# How substitutions changed a minibinder's fit to a phage terminase small subunit

The starting design was a 69-residue minibinder whose two helices lay against a mostly helical surface of the P27 family phage terminase small subunit from Staphylococcus auricularis.

Target sequence: MNKDDLRAYLESQLDMSNQVNQEKVNRYIKLVDVFENLRDAIDDYGYIVETENGSQKFIKPNPALSELNKVSTSINNLERAMKLDKQETDDKPKKKALLDE

Starting design: MTIEQLEEMHRLFLRSIALNERIFSLYERLHRARGDEEEVARLEAELAEAIRARDENNERFNAVIAQAN

The predicted pose of the binder on its target:
């Protein structure tokens, strides 16, 4: 993944003179890094944990799966805060300008 | 947790990865397509659909985790 192109797109959608938006972009890129690290860790260690009880009644998911889902949710929330998920282009333009301020 | 629940979590996990990677790729493609209004509009529609699909998938994943506890 080319994170420079990703960052450039995010910055093009935001008023980067506003430090809150600079922090949102920086946080987004960091969350992408964490997401990729968790994905790779699960590939290395597997998505389940077995117990020694002999039966499979204590099979549990790798805790990293829950963390990856939390990171994905944080990415989604941040995308909403940056207005990247808007399907509702029919919203009044004045409302969008107010949210950016 | 049952084996069926683990298999469902695995499918949702793989789908979450695929959707996130598609979304990240769409941001890169949007940057490259800048200036092409028709392509940008198409990619923005794909992005909005992928984000919604990821949100639905995350909700399903959380529900399966909650049932397993």
């Amino acid at each position: 993944m080319n994170k420079d192109d990703l960052r450039a797109y995010l910055e093009s959608q935001l008023d980067m003179s506003n430090q809150v938006n600079q922090e949102k972009v920086n946080r987004y890129i960091k969350l992408v890094d964490v997401f990729e690290n968790l994905r790779d860790a699960i590939d290395d260690y597997g998505y389940i944990v077995e117990t020694e009880n002999g039966s499979q009644k204590f099979i549990k998911p790798n805790p990293a799966l829950s963390e990856l889902n939390k990171v994905s949710t944080s990415i989604n929330n941040l995308e909403r805060a940056m207005k990247l998920d808007k399907q509702e282009t029919d919203d009044k333009p004045k409302k969008k300008a107010l949210l950016d301020e | 947790m049952t084996i069926e629940q683990l298999e469902e979590m695995h499918r949702l996990f793989l789908r979450s990865i695929a959707l996130n990677e598609r979304i990240f790729s769409l941001y890169e493609r949007l940057h490259r397509a800048r200036g092409d209004e028709e392509e940008v509009a198409r990619l923005e529609a794909e992005l909005a659909e992928a984000i919604r699909a990821r949100d639905e998938n995350n909700e399903r994943f959380n529900a399966v985790i909650a049932q397993a506890n």

The binder's first helix covered a largely hydrophobic stretch, with Phe13 on target Ile42, Leu65 and Leu68, and ended beside the target's N-terminal helix. Its second helix followed a more polar edge that included target Asn76, Glu79 and Arg80. All structures and binding changes described here were computed, not measured. Each mutant was built on, and compared with, the best design so far.

## The end of the first helix and the polar edge

H31A removed the ring of binder His31, which rested on target Asp5, Ala8 and Tyr9. The substitution was predicted to impair binding. Alanine reached only Asp5, probably being too short to cover the patch.

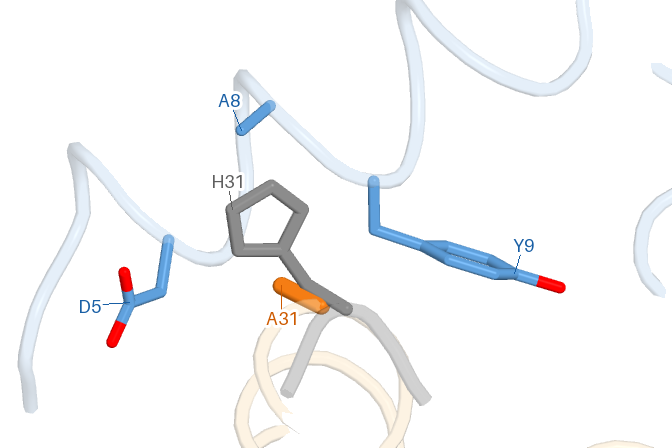
H31A beside target Asp5, Ala8 and Tyr9, with the old side chain gray, the new one orange and target residues blue. Here and below, any dashes link polar atoms that lie close in one sampled model; the text follows the consensus of the predictions, so the two can differ.

I51K replaced a second-helix isoleucine that lay against target Glu79 and Asp85. It was predicted to be tolerated. Lysine traded that packing for a hydrogen bond to the backbone of target Leu84, apparently an even exchange.

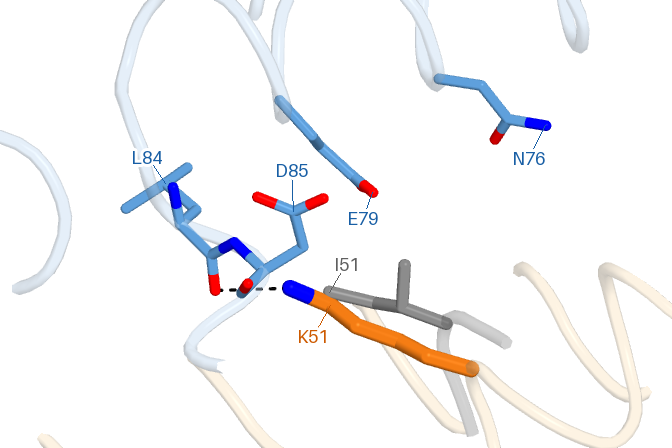
I51K with target Asn76, Glu79, Leu84 and Asp85.

One turn along, R54Y replaced an arginine that touched target Asn76 and formed a salt bridge with Glu79. Predicted affinity fell sharply. The complex could not be modelled reliably, so no contacts explain the result, though losing the charge pair may have contributed.

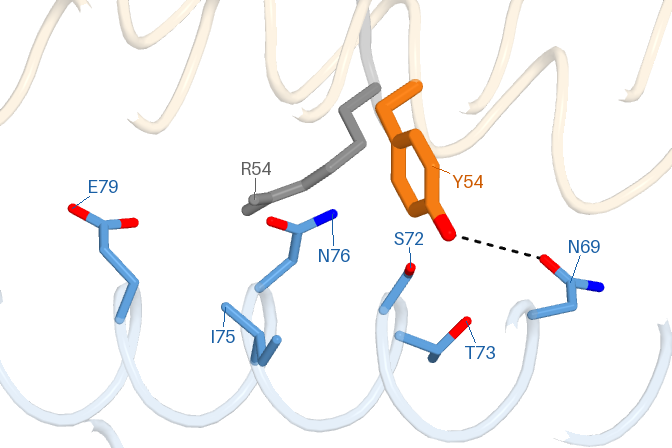
R54Y near target Ser72, Asn76 and Glu79.

F61Y added a hydroxyl to the second-helix ring lying on target Leu65 and Asn69. Predicted binding hardly changed. The tyrosine only grazed Asn69, suggesting that close packing here was not essential. None of these mutants was carried forward.

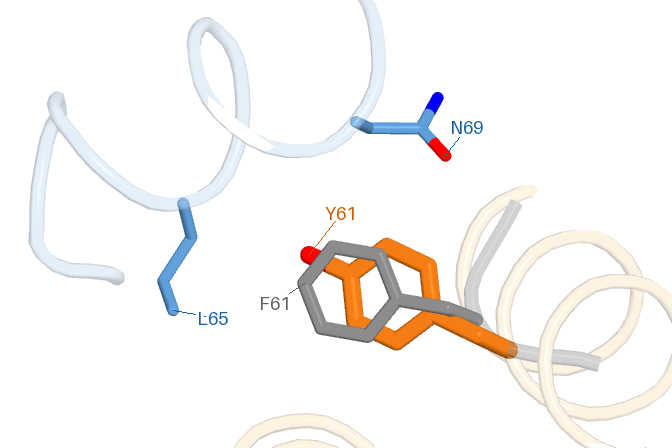
F61Y with target Leu65 and Asn69.

I51F put an aromatic ring in place of the isoleucine contacting target Glu79 and Asp85. It was predicted to be neutral and was not kept. Phenylalanine held both contacts and added target Leu84, but extra bulk at this edge seemed to matter little.

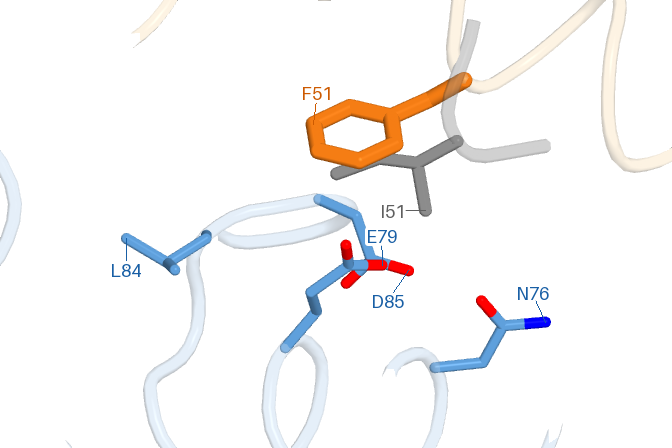
I51F among target Asn76, Glu79, Leu84 and Asp85.

## The centre and the target's N-terminal helix

N20L changed a first-helix asparagine that touched target Phe35 and hydrogen-bonded to Ser72. It was predicted to stabilize the complex, and the mutant became the best design so far. Leucine gave up the hydrogen bond but stayed on Phe35, which binder Glu21 now also touched. Nonpolar contact with that ring may have outweighed the lost bond in this background.

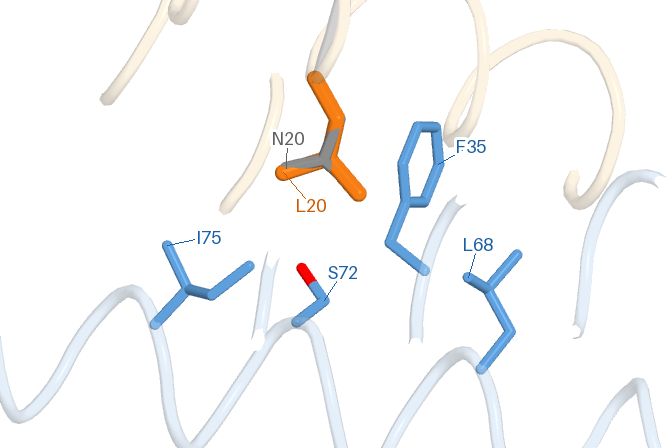
N20L with target Phe35, Leu68, Ser72 and Ile75.

E28I/L30V altered two residues late in the first helix. Binder Glu28 had contacted target Met1, Asn2, Asp5 and Leu6, with a hydrogen bond to the Asn2 backbone, while binder Leu30 lay on target Tyr9. Predicted affinity stayed level, and the pair was dropped. Isoleucine retained every partner except Asn2, and valine still reached Tyr9, so the remaining packing was probably enough.

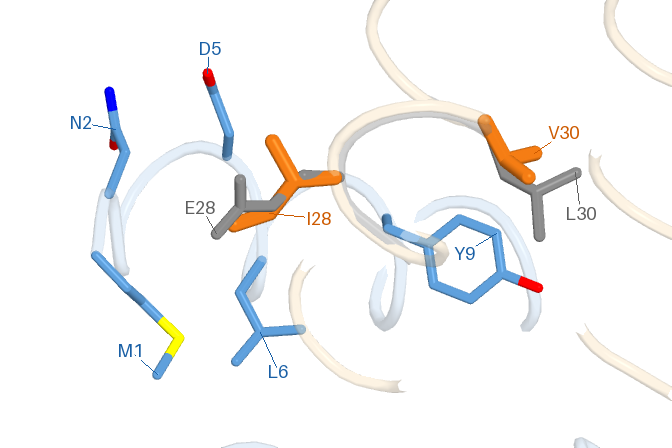
E28I/L30V against target Met1, Asn2, Asp5, Leu6 and Tyr9.

H31E put an acid where histidine covered target Asp5, Ala8 and Tyr9. The substitution was predicted to be tolerated but was not retained. Glutamate reached the same residues despite sharing the charge of Asp5. Set beside alanine, this suggested that reach mattered more than charge.

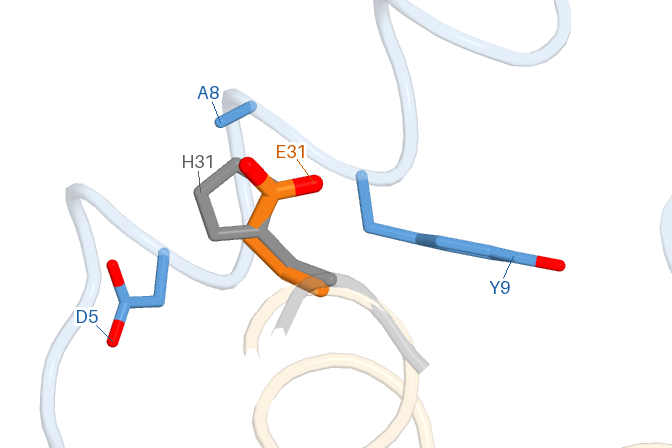
H31E with target Asp5, Ala8 and Tyr9.

## The hydrophobic patch and the second helix

H10F/R54I changed both helices. Binder His10 had rested on target Tyr47, and binder Arg54 had bonded to target Asn76 and Glu79. The result was a predicted loss, and the pair was discarded. Phenylalanine still met Tyr47, whereas isoleucine merely brushed target Ser72 and Asn76. The missing arginine interactions were the likelier cause, consistent with R54Y, although neither substitution was tested alone.

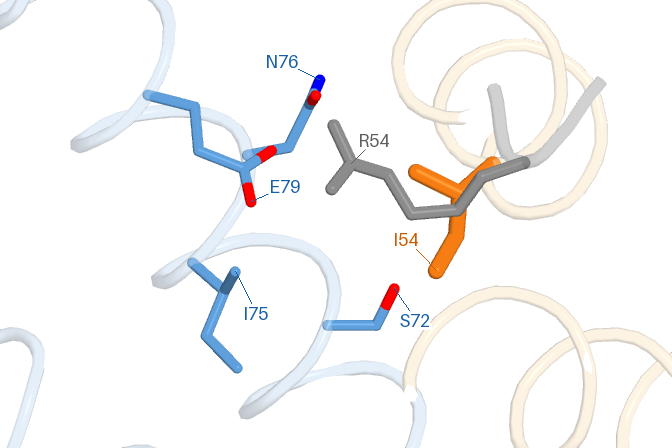
R54I with target Ser72, Ile75, Asn76 and Glu79.

F13Y added a hydroxyl to the first-helix ring seated on target Ile42, Leu65 and Leu68. Predicted affinity rose, and Tyr13 joined Leu20 in the best design so far. Tyrosine preserved the packing and hydrogen-bonded to target Asp43, while binder Ala68 came against target Pro61. A hydrophobic patch with a polar rim plausibly suited a ring with a polar tip.

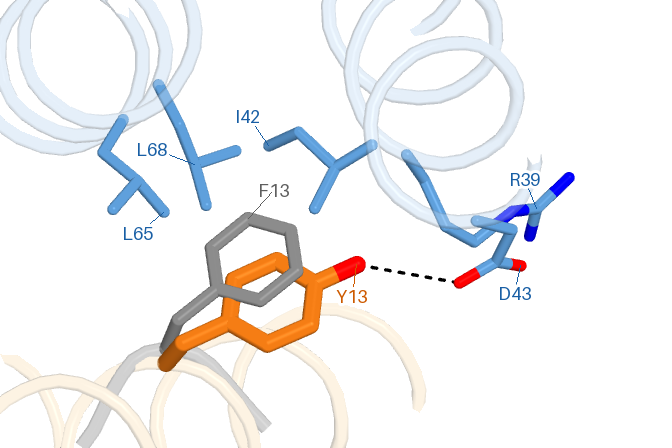
F13Y among target Arg39, Ile42, Asp43, Leu65 and Leu68.

In I51R/D55W, the outgoing isoleucine had only skimmed target Glu79, and the aspartate had formed a salt bridge with target Arg80. The pair brought no clear predicted change and was set aside. Arginine made salt bridges with target Glu79 and Glu88, while tryptophan made little contact, so gains and losses may have cancelled.

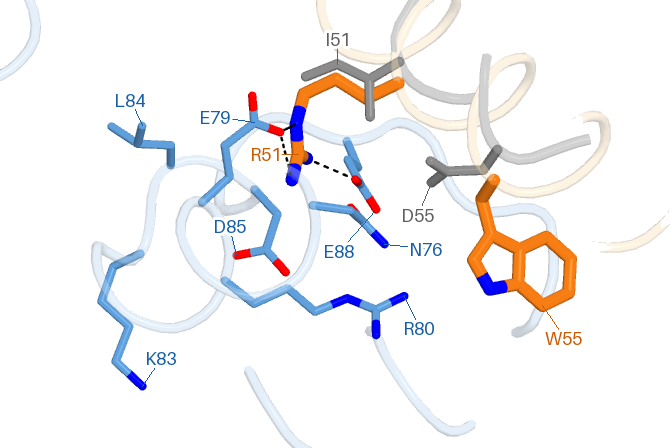
I51R/D55W near target Asn76, Glu79, Arg80, Asp85 and Glu88.

A68P replaced the alanine touching target Pro61 at the end of the second helix. It was predicted to be tolerated and went no further. Proline made no lasting target contact, and probably cost little so near the terminus. This mutant and the previous one both lost the bond from binder Tyr13 to target Asp43, so that bond alone may not explain the tyrosine's advantage.

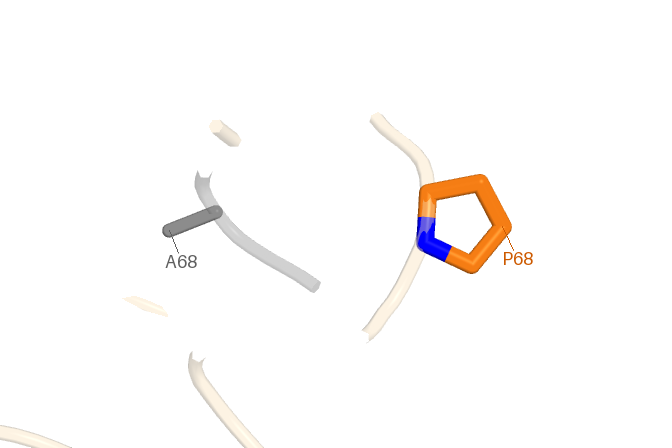
A68P with the old binder laid onto the new pose and no target residue close enough to draw.

## Around target Tyr9, Glu79 and the nearby loop

H31V put a short, branched side chain in place of the histidine spanning target Asp5, Ala8 and Tyr9. It was predicted to be damaging. Valine missed Ala8, as alanine had, and binder Glu21 lost its salt bridge to target Arg39. Insufficient reach was again a likely reason.

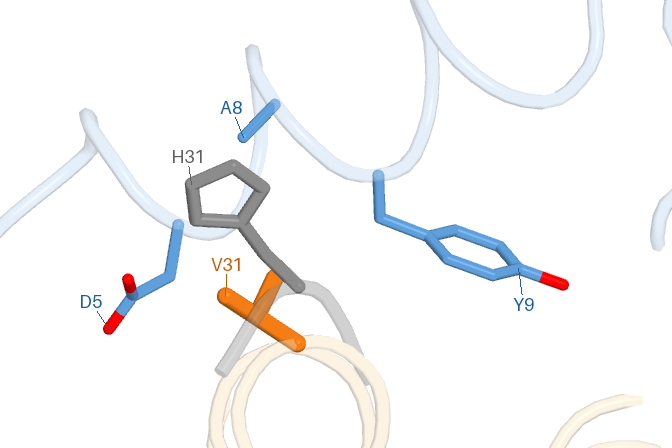
H31V beside target Asp5, Ala8 and Tyr9.

I23N changed a first-helix isoleucine that scarcely met target Tyr28 and Glu79. Predicted binding held steady, and isoleucine stayed. Asparagine hydrogen-bonded to Glu79, but binder Tyr13 and Ile17 lost contact with target Leu68, perhaps offsetting the new bond.

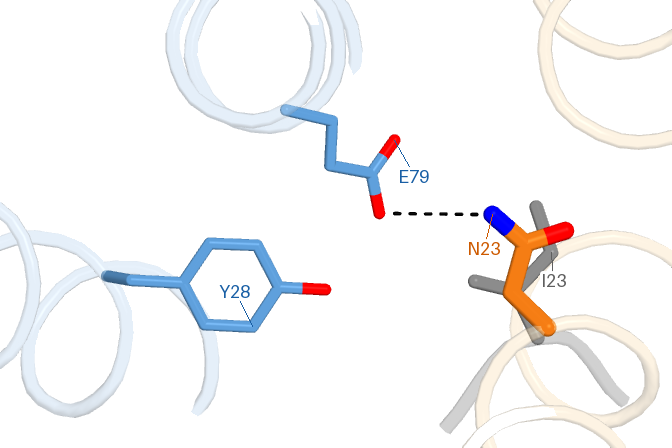
I23N with target Tyr28 and Glu79.

Y27R replaced a first-helix tyrosine nestled among target Leu6, Tyr9, Leu10 and Tyr28 and hydrogen-bonded to Glu79. It was predicted to destabilize the complex and was not kept. Arginine formed a salt bridge with Glu79 and a hydrogen bond to Tyr28, but lost the packing against Leu10 and Tyr28. The site seemed to favor a broad ring over added charge.

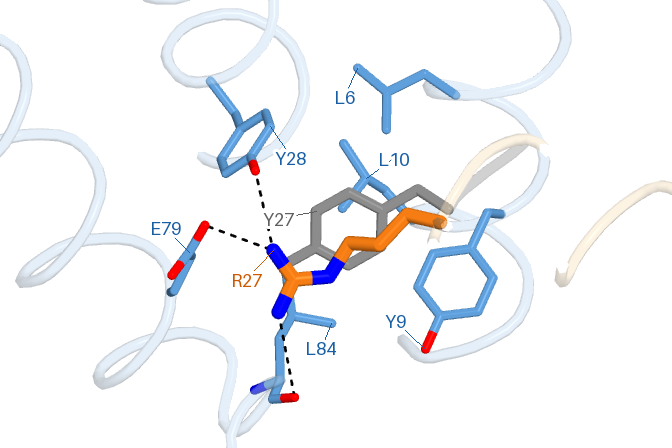
Y27R among target Leu6, Tyr9, Leu10, Tyr28, Glu79 and Leu84.

L20N/H31Y returned the leucine on target Phe35 to asparagine and enlarged the ring lying on target Asp5, Ala8 and Tyr9. Together they gave a predicted gain, and both were carried forward. Binder Asn20 regained its hydrogen bond to target Ser72, Tyr31 covered the same residues as histidine, and the second helix added hydrogen bonds to target Asn69 and Asn76. Since leucine had earlier been preferred at position 20, the tyrosine was a plausible contributor, but no mutant isolated it.

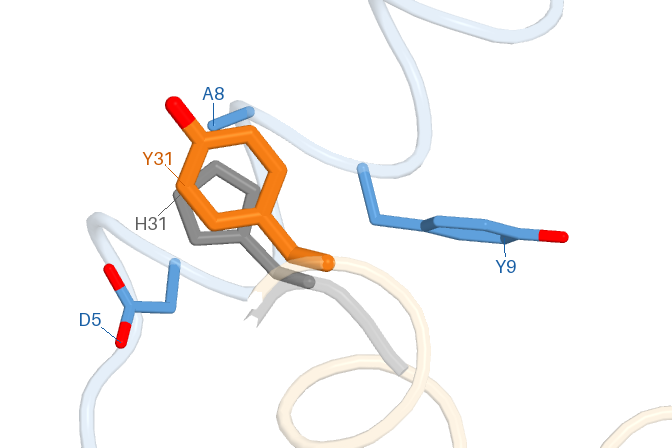
H31Y against target Asp5, Ala8 and Tyr9.

R52K exchanged a second-helix arginine that only brushed Gln87 in the target's loop. Predicted affinity was essentially unchanged, and arginine remained. Lysine had no persistent target contact, as might be expected at a peripheral position.

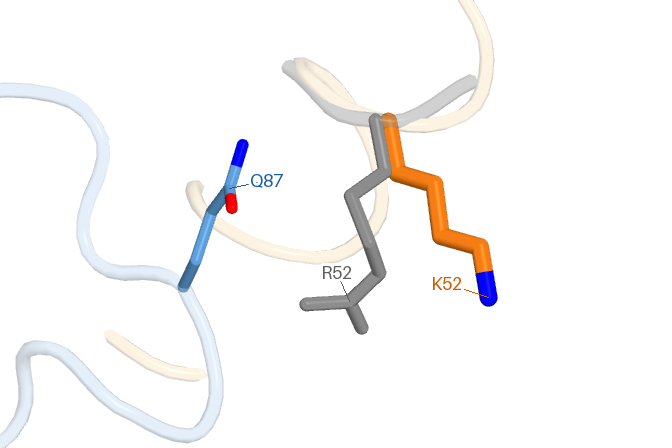
R52K near target Gln87.

## What this target wants from a binder

The best design overall came from the L20N/H31Y mutant and differed from the start only by F13Y/H31Y. It was predicted to bind far better than the starting design, with a confidently modelled interface.

Final design: MTIEQLEEMHRLYLRSIALNERIFSLYERLYRARGDEEEVARLEAELAEAIRARDENNERFNAVIAQAN

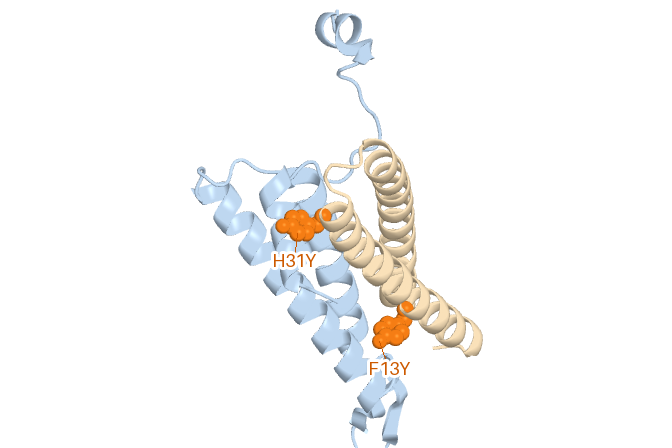
The final complex, with the target pale blue, the binder pale orange and the side chains changed by F13Y/H31Y as orange spheres.

The predictions favor aromatic side chains along the binder's first helix. Position 13 suits tyrosine, which covers target Ile42, Leu65 and Leu68 while reaching polar groups nearby. Position 27 suits a ring against the target's N-terminal helix, and position 31 needs enough reach to span target Asp5, Ala8 and Tyr9, as tyrosine does. Position 20 can meet target Phe35 with leucine or asparagine: leucine did better in the direct comparison, but the best design carried asparagine.

On the second helix, the predictions favor keeping Arg54 against target Asn76 and Glu79. Binder positions 23, 28, 30, 51, 52, 55, 61 and 68 accepted the substitutions tried, some only in pairs, without benefit. The changes to avoid are short side chains at 31, arginine in place of the ring at 27, and uncharged replacements at 54.